# Substitutions in a minibinder against C11orf68

The target was human UPF0696 protein C11orf68.

Target sequence: EDGFTAEHLAAEAMAADMDPWLVFDARTTPATELDAWLAKYPPSQVTRYGDPGSPNSEPVGWIAVYGQGYSPNSGDVQGLQAAWEALQTSGRPITPGTLRQLAITHHVLSGKWLMHLAPGFKLDHAWAGIARAVVEGQLQVAKVSPRAKEGGRQVICVYTDDFTDRLGVLEADSAIRAAGIKCLLTYKPDVYTYLGIYRANRWHLCPTLYESRFQLGGSARGSRVLDRANNVELT

Starting binder sequence: SPEEIREEIEELLEKAEELLEEAEKLFKEGVDPRKARELLMEVFKLLWEALRLAEKLGNRELLERAWELIREAWQLLLKLRELLK

Folding the sequences together gives this model.
């Protein structure tokens, strides 16, 4: 329990994918309606299971905003799962290169910048900034977890299309910083999420590909980005 | 005692195996996928506790059993997600 908190949260996050989402979809909804939607569904007040007094009466798995250019492409997740199962029983070594190749082969290339914030004004303000950036076209899609329990941190996920496209990942970091976000960001490819590979894994893989740290007066938009696999600063 | 801890781990793993088998059956039958999900969340709770105790005890065999069941449970959870999403 203490040593596997990330893994518990990951399983709960996957389960949340299966419940209804509250979505602002810029492809079908005018941008002028965004502020009212944000005021109606602040993530610090939307409850996971529809608690009395919350704006939702039914369970909500995620709160999401889809940009005008969002084109969903989850890739071949079933083929990825099958190939991963076969690989684990094959006796062949499992390395970061192995995971990258599986992701490429099965077109599971999306990834996300993650930030964790406690419920309250700072979370709601950060989410509103991200949501506006998505609707304005600087980001493509984002989601935030609802309030699951008293005092628990919530997560904002800002997606990119292709974790192998370093420029695109760095552009998303810049857009997040331009929205006023100063907290630590970590970047995780979705392939690790789908395969259930978190910090405490059997293969000593590092699921965090990049870290972004706010830095006033540094690179464009004021962040430093570290490539965790190669221990190389990118900015 | 170490023997009492070992017995607790084995009870947790046995219960997790039973629930996982039931969840797999429900998934294959296609009749109650939300129940299968509920069983899987309980499976994960049991397995993480078993793993915590097995690490404390330092028992490699029990650690490997717990990790294998976690792998199986995660694969089923992903299949359910793809079904229900």
């Amino acid at each position: 329990e203490d040593g596997f908190t990330a893994e518990h949260l990951a399983a709960e996050a996957m389960a949340a994918d299966m419940d209804p989402w509250l979505v602002f979809d810029a492809r079908t909804t005018p941008a002028t309606e965004l502020d009212a939607w944000l005021a109606k569904y602040p993530p610090s007040q939307v409850t996971r299971y529809g608690d009395p007094g919350s704006p939702n009466s039914e369970p909500v798995g995620w709160i999401a905003v889809y940009g005008q250019g969002y084109s969903p492409n989850s890739g071949d997740v079933q083929g990825l799962q099958a190939a991963w199962e076969a690989l684990q029983t094959s006796g062949r070594p499992i390395t970061p290169g192995t995971l990258r190749q599986l992701a490429i082969t099965h077109h599971v290339l999306s990834g996300k910048w993650l930030m964790h914030l406690a419920p309250g004004f700072k979370l709601d303000h950060a989410w509103a900034g991200i949501a506006r950036a998505v609707v304005e076209g600087q980001l493509q899609v984002a989601k935030v977890s609802p309030r699951a329990k008293e005092g628990g941190r919530q997560v904002i996920c800002v997606y990119t299309d292709d974790f192998t496209d370093r420029l695109g990942v760095l552009e998303a970091d810049s857009a997040i910083r331009a929205a006023g976000i100063k907290c630590l960001l970590t970047y995780k490819p979705d392939v690790y999420t789908y395969l259930g590979i978190y910090r405490a894994n059997r293969w000593h893989l590092c699921p965090t590909l990049y870290e972004s740290r706010f830095q006033l007066g540094g690179s464009a938009r004021g962040s430093r980005v570290l490539d965790r696999a190669n221990n190389v600063e990118l900015t | 005692s170490p023997e009492e801890i070992r017995e607790e781990i084995e009870e947790l793993l046995e219960k997790a195996e039973e629930l996982l088998e039931e969840a797999e059956k429900l998934f294959k039958e296609g009749v109650d996928p939300r129940k299968a999900r509920e069983l899987l969340m309980e499976v994960f709770k049991l397995l993480w506790e078993a793993l915590r105790l097995a690490e404390k005890l330092g028992n490699r065999e029990l650690l490997e059993r717990a990790w294998e069941l976690i792998r199986e449970a995660w694969q089923l959870l992903l299949k359910l997600r793809e079904l229900l999403k």

All structures and changes in binding described here were predicted by computation, and none was measured.

## Trial 1: Glu38→Met

With Glu38→Met on the binder, predicted affinity roughly matched that of the starting design. Position 38 lay on helix 2, but neither the acidic glutamate nor the nonpolar methionine kept up a contact with the target, which probably explained the indifference. The starting design remained the parent sequence.

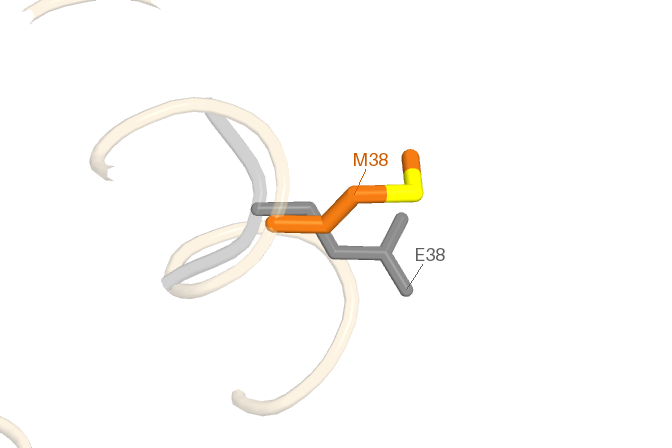
Glu38→Met, with the old side chain in gray and the new one in orange; target residues, blue in the close-ups, were too distant to draw here. Each close-up shows one of several predicted models, with close polar atoms joined by dashes; the text goes by what most predictions agree on, which may be fewer bonds.

## Trial 2: Leu19→Lys/Ile70→Val/Arg81→Lys

Tighter binding to the target was computed for Leu19→Lys/Ile70→Val/Arg81→Lys. Position 19 on helix 1 stayed out of the interface. On helix 3, Val70 grazed target Tyr198, where isoleucine had made no lasting contact. Lys81 kept the arginine's salt bridge to target Asp17 and its packing against Met14 and Met18, but no longer rested on Tyr194.

Elsewhere, target His8 gained packing from binder Lys45 and a hydrogen bond from binder Trp48. No single substitution could be credited, and all three were carried into the new parent sequence.

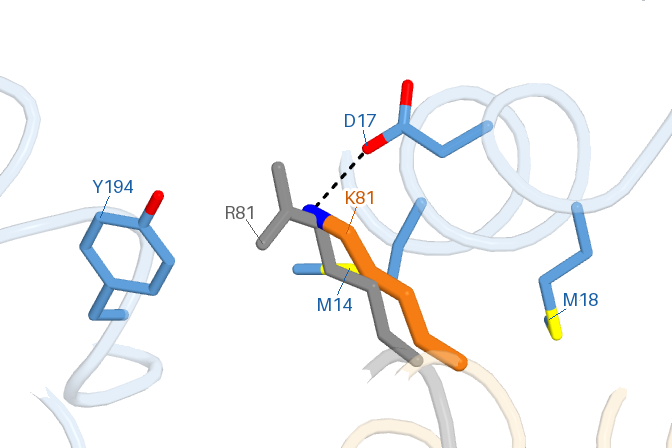
Arg81→Lys beside target Met14, Asp17, Met18 and Tyr194.

## Trial 3: Leu26→Lys

Leu26→Lys left this binder's predicted affinity essentially unchanged. Neither residue at this helix 1 position engaged the target, so the added charge apparently had little to act on. Some contacts appeared elsewhere, including a hydrogen bond from binder Lys85 to target Ser74, without evident benefit. The parent sequence was kept.

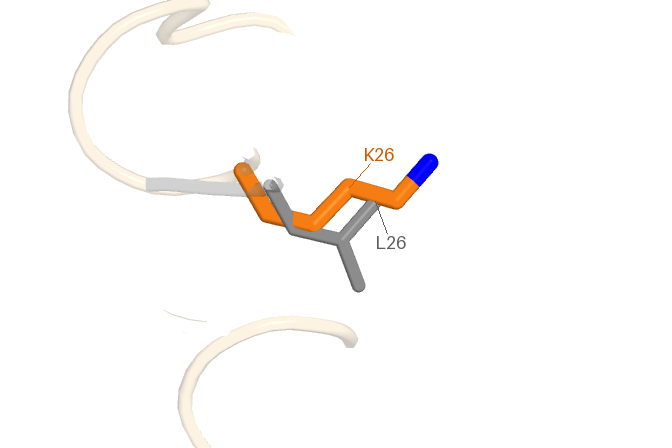
Leu26→Lys, with no target residue near enough to show.

## Trial 4: Gln75→Met

The Gln75→Met variant was about level with the parent sequence in modelled affinity. Gln75 on helix 3 had only brushed target Glu85, whereas methionine lay against target Gln81. Binder Arg71 also settled against target Glu85. A flexible nonpolar side chain seemed to fit here without adding much, and the substitution was not retained.

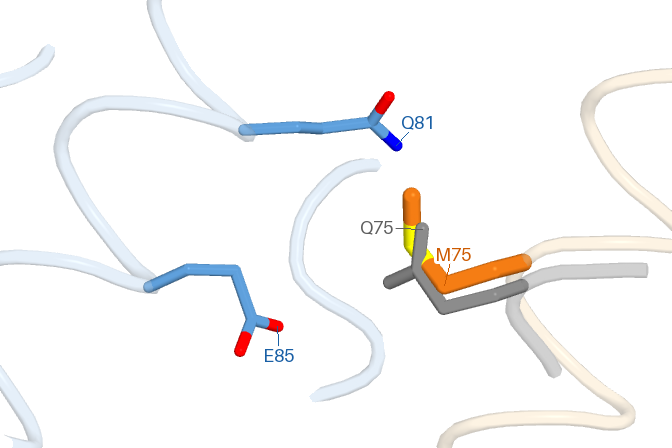
Gln75→Met with target Gln81 and Glu85.

## Trial 5: Arg52→Trp

For Arg52→Trp, the computation gave far weaker binding. Arg52 on helix 2 had made only glancing contact with target Phe4, while the tryptophan spread across Asp2, Gly3 and Phe4 at the start of the target chain.

Further along helix 2, binder Met41 lost its packing on target Glu12, binder Phe44 came away from target Ala11, and binder Trp48 lost its hydrogen bond to target His8. The bulky ring may have unsettled the helix's fit, and removing a positive charge near an acidic stretch of the target may also have hurt. The parent sequence stood.

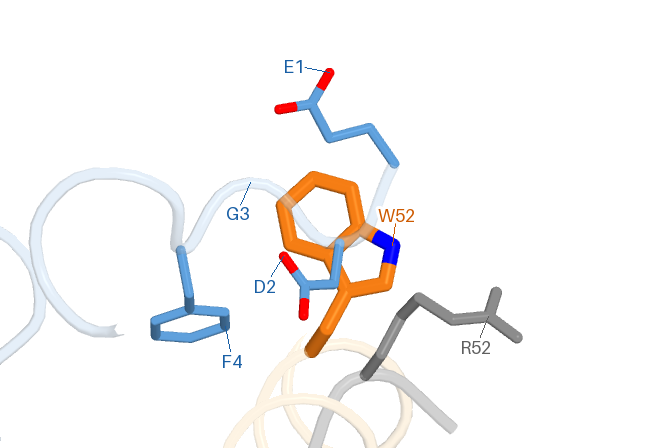
Arg52→Trp next to target Glu1, Asp2, Gly3 and Phe4.

## Trial 6: Lys79→Arg/Lys81→Arg

Lys79→Arg/Lys81→Arg raised the binder's predicted affinity. On helix 3, Arg79 just reached target Gln81, whereas lysine had had no stable partner. Position 81 returned to its original arginine and made the same contacts as the lysine, including the salt bridge to target Asp17.

The clearer change was at binder Gln75, which gained a backbone hydrogen bond to target Gln81 and packing against both that residue and Glu85. Better seating of helix 3 was a plausible cause, although neither substitution was tested alone. Both entered the parent sequence.

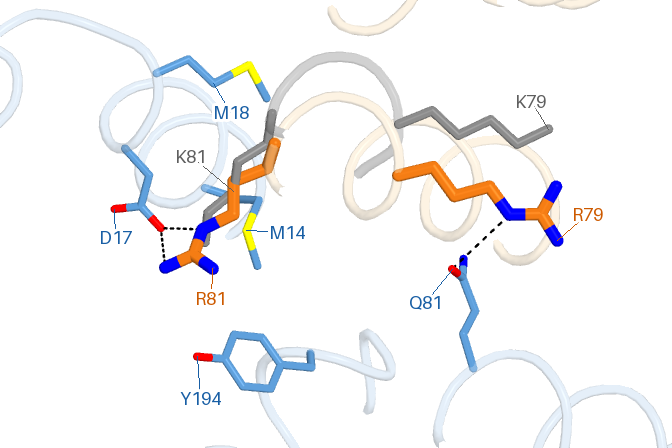
Lys79→Arg/Lys81→Arg with target Met14, Asp17, Met18, Gln81 and Tyr194.

## Trial 7: Met41→Gln/Lys85→Thr

With Met41→Gln/Lys85→Thr, predicted affinity fell far below that of the parent sequence, and the binder sat differently on the target. Met41 on helix 2 had covered target Ala11 and Glu12, while Gln41 in the new arrangement met target Met18. At the binder's C-terminus, threonine lost the hydrogen bond that Lys85 had made to target Ser74.

A polar amide probably suited the small nonpolar patch at target Ala11 poorly, but the effects of the two substitutions could not be separated. Neither was kept.

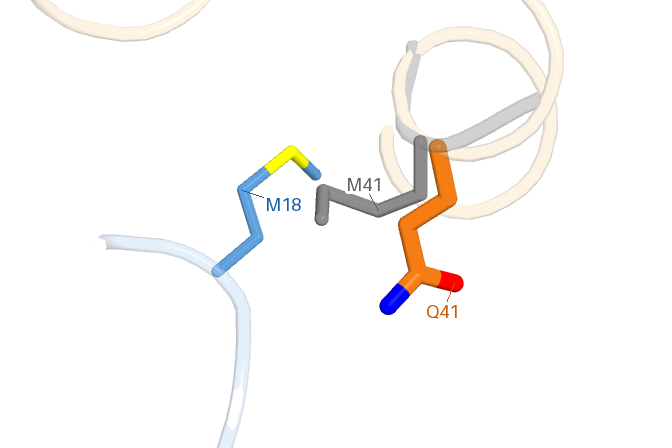
Met41→Gln near target Met18, with the old binder superimposed on the new pose.

## Trial 8: Leu26→Lys/Arg71→Gln/Gln75→Met

Computed binding was practically unaltered by Leu26→Lys/Arg71→Gln/Gln75→Met. Position 26 again stayed clear of the target. Arg71 on helix 3 had formed a salt bridge with target Glu85 while lying close to the like charge of target Arg202. Glutamine gave up both and rested on target Gln88.

Met75 kept the backbone hydrogen bond to target Gln81, lost the glutamine's side-chain hydrogen bonds, and extended its packing to target Trp84 and Leu195. These gains and losses may have cancelled out. The parent sequence did not change.

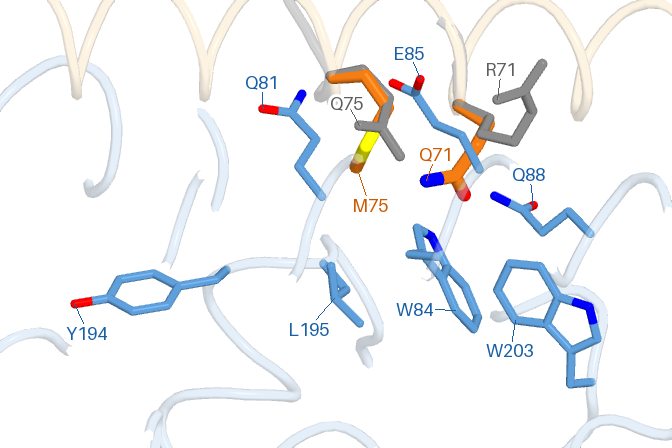
Arg71→Gln/Gln75→Met among target residues including Gln81, Trp84, Glu85, Gln88 and Leu195.

## Trial 9: Gln75→Met

Gln75→Met alone kept the expected affinity about where it was. Unlike in trial 4, the glutamine being replaced had side-chain hydrogen bonds to target Gln81 and Glu85. Methionine could not reproduce these, but it preserved the backbone bond and lay against target Gln81 and Trp84. Contact with the aromatic ring plausibly made up for the lost polar interactions. The parent sequence retained Gln75.

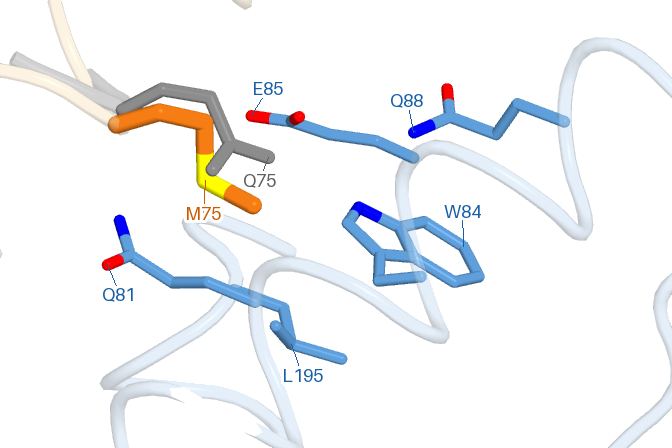
Gln75→Met with target Gln81, Trp84, Glu85, Gln88 and Leu195.

## Trial 10: Glu64→Asp/Gln75→Met

The Glu64→Asp/Gln75→Met variant had slightly lower predicted affinity than the parent sequence. Position 64 on helix 3 held no contact with the target as either acid. Met75 leaned on target Gln81 and Leu195, but this time the backbone hydrogen bond disappeared along with the side-chain ones.

Binder Glu55 and Glu82 also slipped off target Phe4 and Val77, respectively. Since Gln75→Met alone had been neutral, the small decline may have come from Asp64 or from the pairing. The variant was set aside.

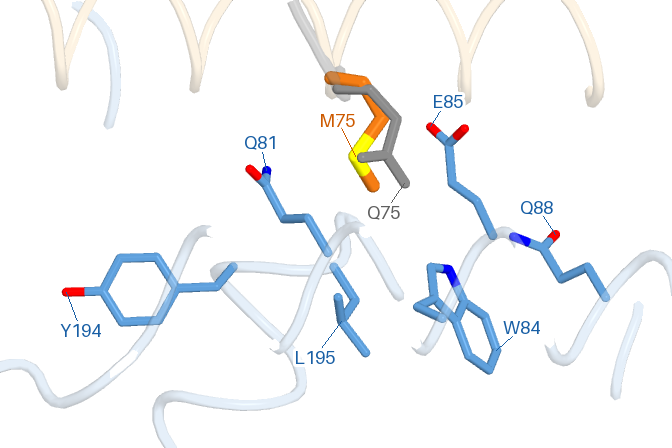
Gln75→Met amid target residues including Gln81, Trp84, Glu85 and Leu195.

## Trial 11: Lys45→Leu/Glu64→Asp/Leu78→Val

Slightly tighter binding was computed for Lys45→Leu/Glu64→Asp/Leu78→Val. Leu45 on helix 2 lay against target His8 as lysine had, now offering the ring an uncharged surface. Asp64 remained outside the interface. On helix 3, the smaller Val78 still met target Gln81 and Tyr194 but gave up the leucine's contacts with Met14 and Val77.

Binder Arg81 gained a hydrogen bond to target Tyr194, perhaps because valine left more room. The modest gain could not be assigned to one substitution, and all three joined the parent sequence.

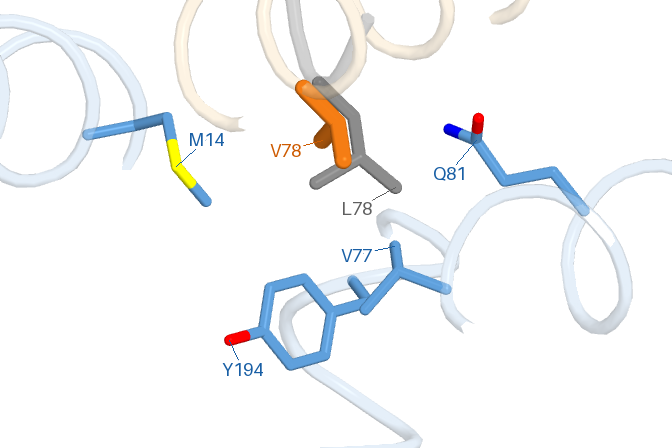
Leu78→Val with target Met14, Val77, Gln81 and Tyr194.

## Trial 12: Glu72→Arg/Gln75→Met

Glu72→Arg/Gln75→Met sharply lowered the binder's modelled affinity. Position 72 on helix 3 had no persistent target partner before or after the charge reversal. Met75 kept the backbone hydrogen bond to target Gln81 and added packing on that residue and Leu195.

Meanwhile, target His8 lost its packing with binder Leu45 and its hydrogen bond with binder Trp48, and binder Val78 parted from target Gln81. Those losses may have contributed, but the contacts at the substituted positions did not explain so large a drop. The parent sequence was kept.

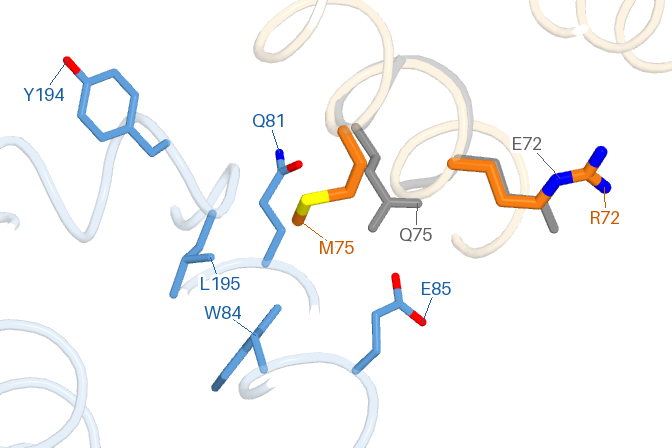
Glu72→Arg/Gln75→Met with target Gln81, Trp84, Glu85, Tyr194 and Leu195.

## Trial 13: Arg71→Gln/Gln75→Met/Leu84→Tyr

With Arg71→Gln/Gln75→Met/Leu84→Tyr, all on helix 3, predicted affinity increased over the parent sequence. Arg71 had by now been only skimming target Glu85 and Gln88. Gln71 instead hydrogen-bonded to target Trp84 and to the backbone of Leu195 and Gly196, and rested against Trp203. An amide can both donate and accept hydrogen bonds, which probably suited this site.

Met75 added packing on target Gln81 and Leu195 while keeping its backbone bond. Tyr84 touched target Met18 more lightly than leucine had. Gln71 and Met75 had brought no gain in trial 8, where the glutamine sat differently, so the benefit may have depended on Tyr84 or on other differences between those variants. All three were carried forward.

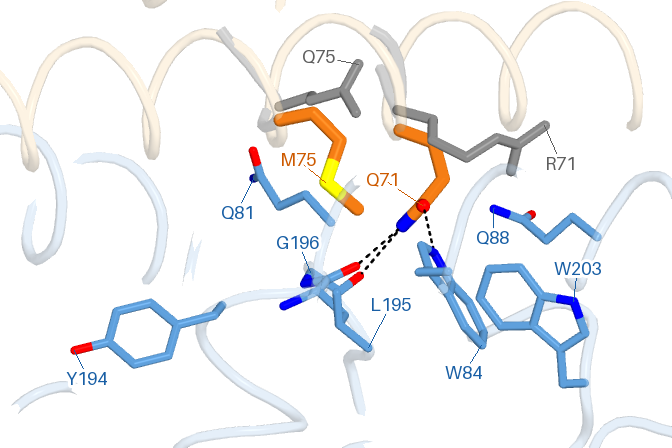
Arg71→Gln/Gln75→Met with target residues including Gln81, Trp84, Leu195, Gly196 and Trp203.

## Trial 14: Glu55→Leu

For Glu55→Leu, computed binding was much the same as before. Glu55 on helix 2 had been at the fringe of target Phe4, and leucine made fuller contact with the ring. Although the chemistry was compatible, more packing near the end of the target chain seemed to be worth little. The substitution was not adopted.

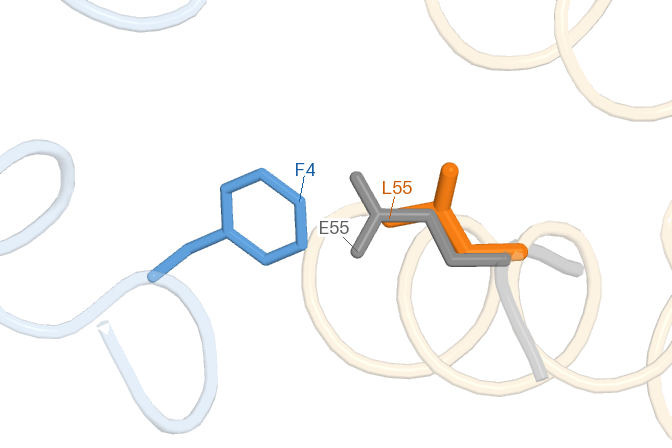
Glu55→Leu beside target Phe4.

## Trial 15: Leu26→Lys/Arg60→Glu/Glu72→Arg

Leu26→Lys/Arg60→Glu/Glu72→Arg made no appreciable difference to predicted affinity. Position 26 on helix 1 and positions 60 and 72 on helix 3 formed no lasting target contacts with either set of residues. Arg72 was tolerated here alongside Met75, suggesting that the drop in trial 12 depended on the surrounding sequence. The parent sequence stayed in place.

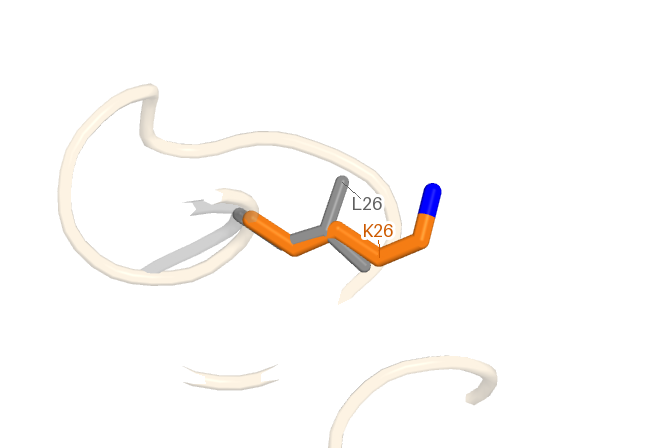
Leu26→Lys, with the target too far away to be drawn.

## Trial 16: Met41→Leu

The Met41→Leu variant approximately matched the parent sequence in predicted affinity. Leucine preserved the helix 2 packing against target Ala11 and Glu12 and also reached Ala15. Taken with trial 7, this suggested that nonpolar character mattered more at position 41 than methionine's particular shape. Met41 was retained.

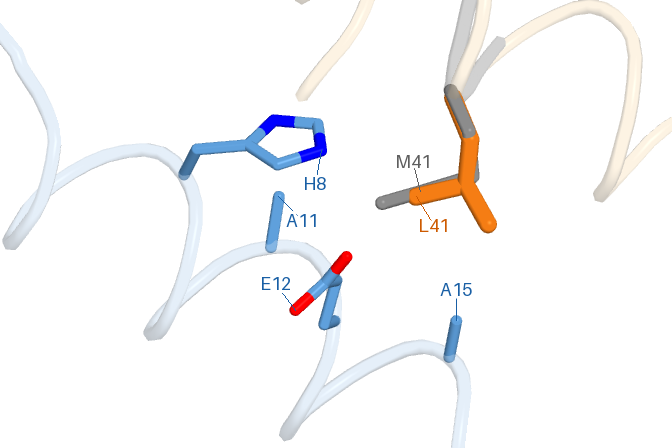
Met41→Leu with target His8, Ala11, Glu12 and Ala15.

## The best design and what the predictions favored

The best design came from trial 13. Its predicted binding was far better than that of the starting design, and its interface was modelled with confidence. It carried Leu19→Lys/Lys45→Leu/Glu64→Asp/Ile70→Val/Arg71→Gln/Gln75→Met/Leu78→Val/Lys79→Arg/Leu84→Tyr.

Final binder sequence: SPEEIREEIEELLEKAEEKLEEAEKLFKEGVDPRKARELLMEVFLLLWEALRLAEKLGNRELLDRAWELVQEAWMLLVRLRELYK

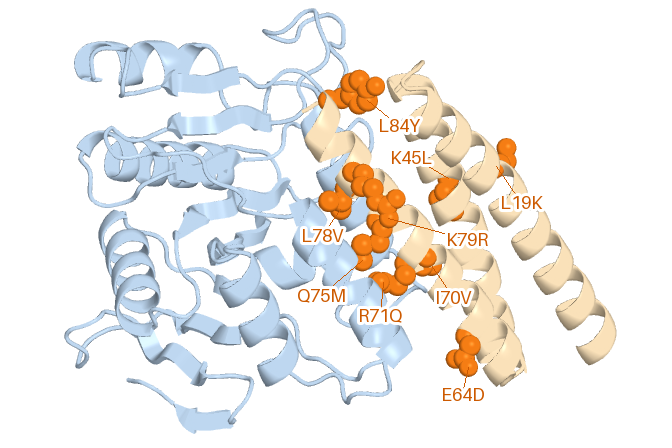
The final complex, with the target in pale blue, the binder in pale orange and the side chains that differ from the start as orange spheres.

The predictions favored a largely nonpolar face on binder helices 2 and 3. On helix 2, this meant methionine or leucine at 41, together with Phe44, over target Ala11, and Leu45, Trp48 and Leu51 around target His8 and Phe4. On helix 3, Trp67 joined target Phe4 to Ala200 and Arg202, and Trp74 lay between target Ala10, Ala11 and Met14 and the stretch from Thr193 to Tyr198. Binder Leu77, Val78 and Leu80 covered the area around target Met14 and Met18. The aromatic residues among these were never substituted, so their importance was inferred from contacts alone.

Around that face, the favored design answered the target's acids with basic side chains: binder Arg34 and Arg37 with target Asp19, binder Arg79 with target Glu85, and binder Arg81 with target Asp17, a bridge that lysine also formed. A neutral amide at binder position 71 bonded to target Trp84 and the nearby backbone, while position 75 accepted glutamine or methionine.

The predictions argued against tryptophan at binder position 52 and, less certainly, against a polar residue at 41. The hydrogen bond from binder Trp48 to target His8 appeared worth protecting, as it vanished in two of the large predicted declines. Extra packing at the start of the target chain, or substitutions made only outside the interface, brought no predicted gain.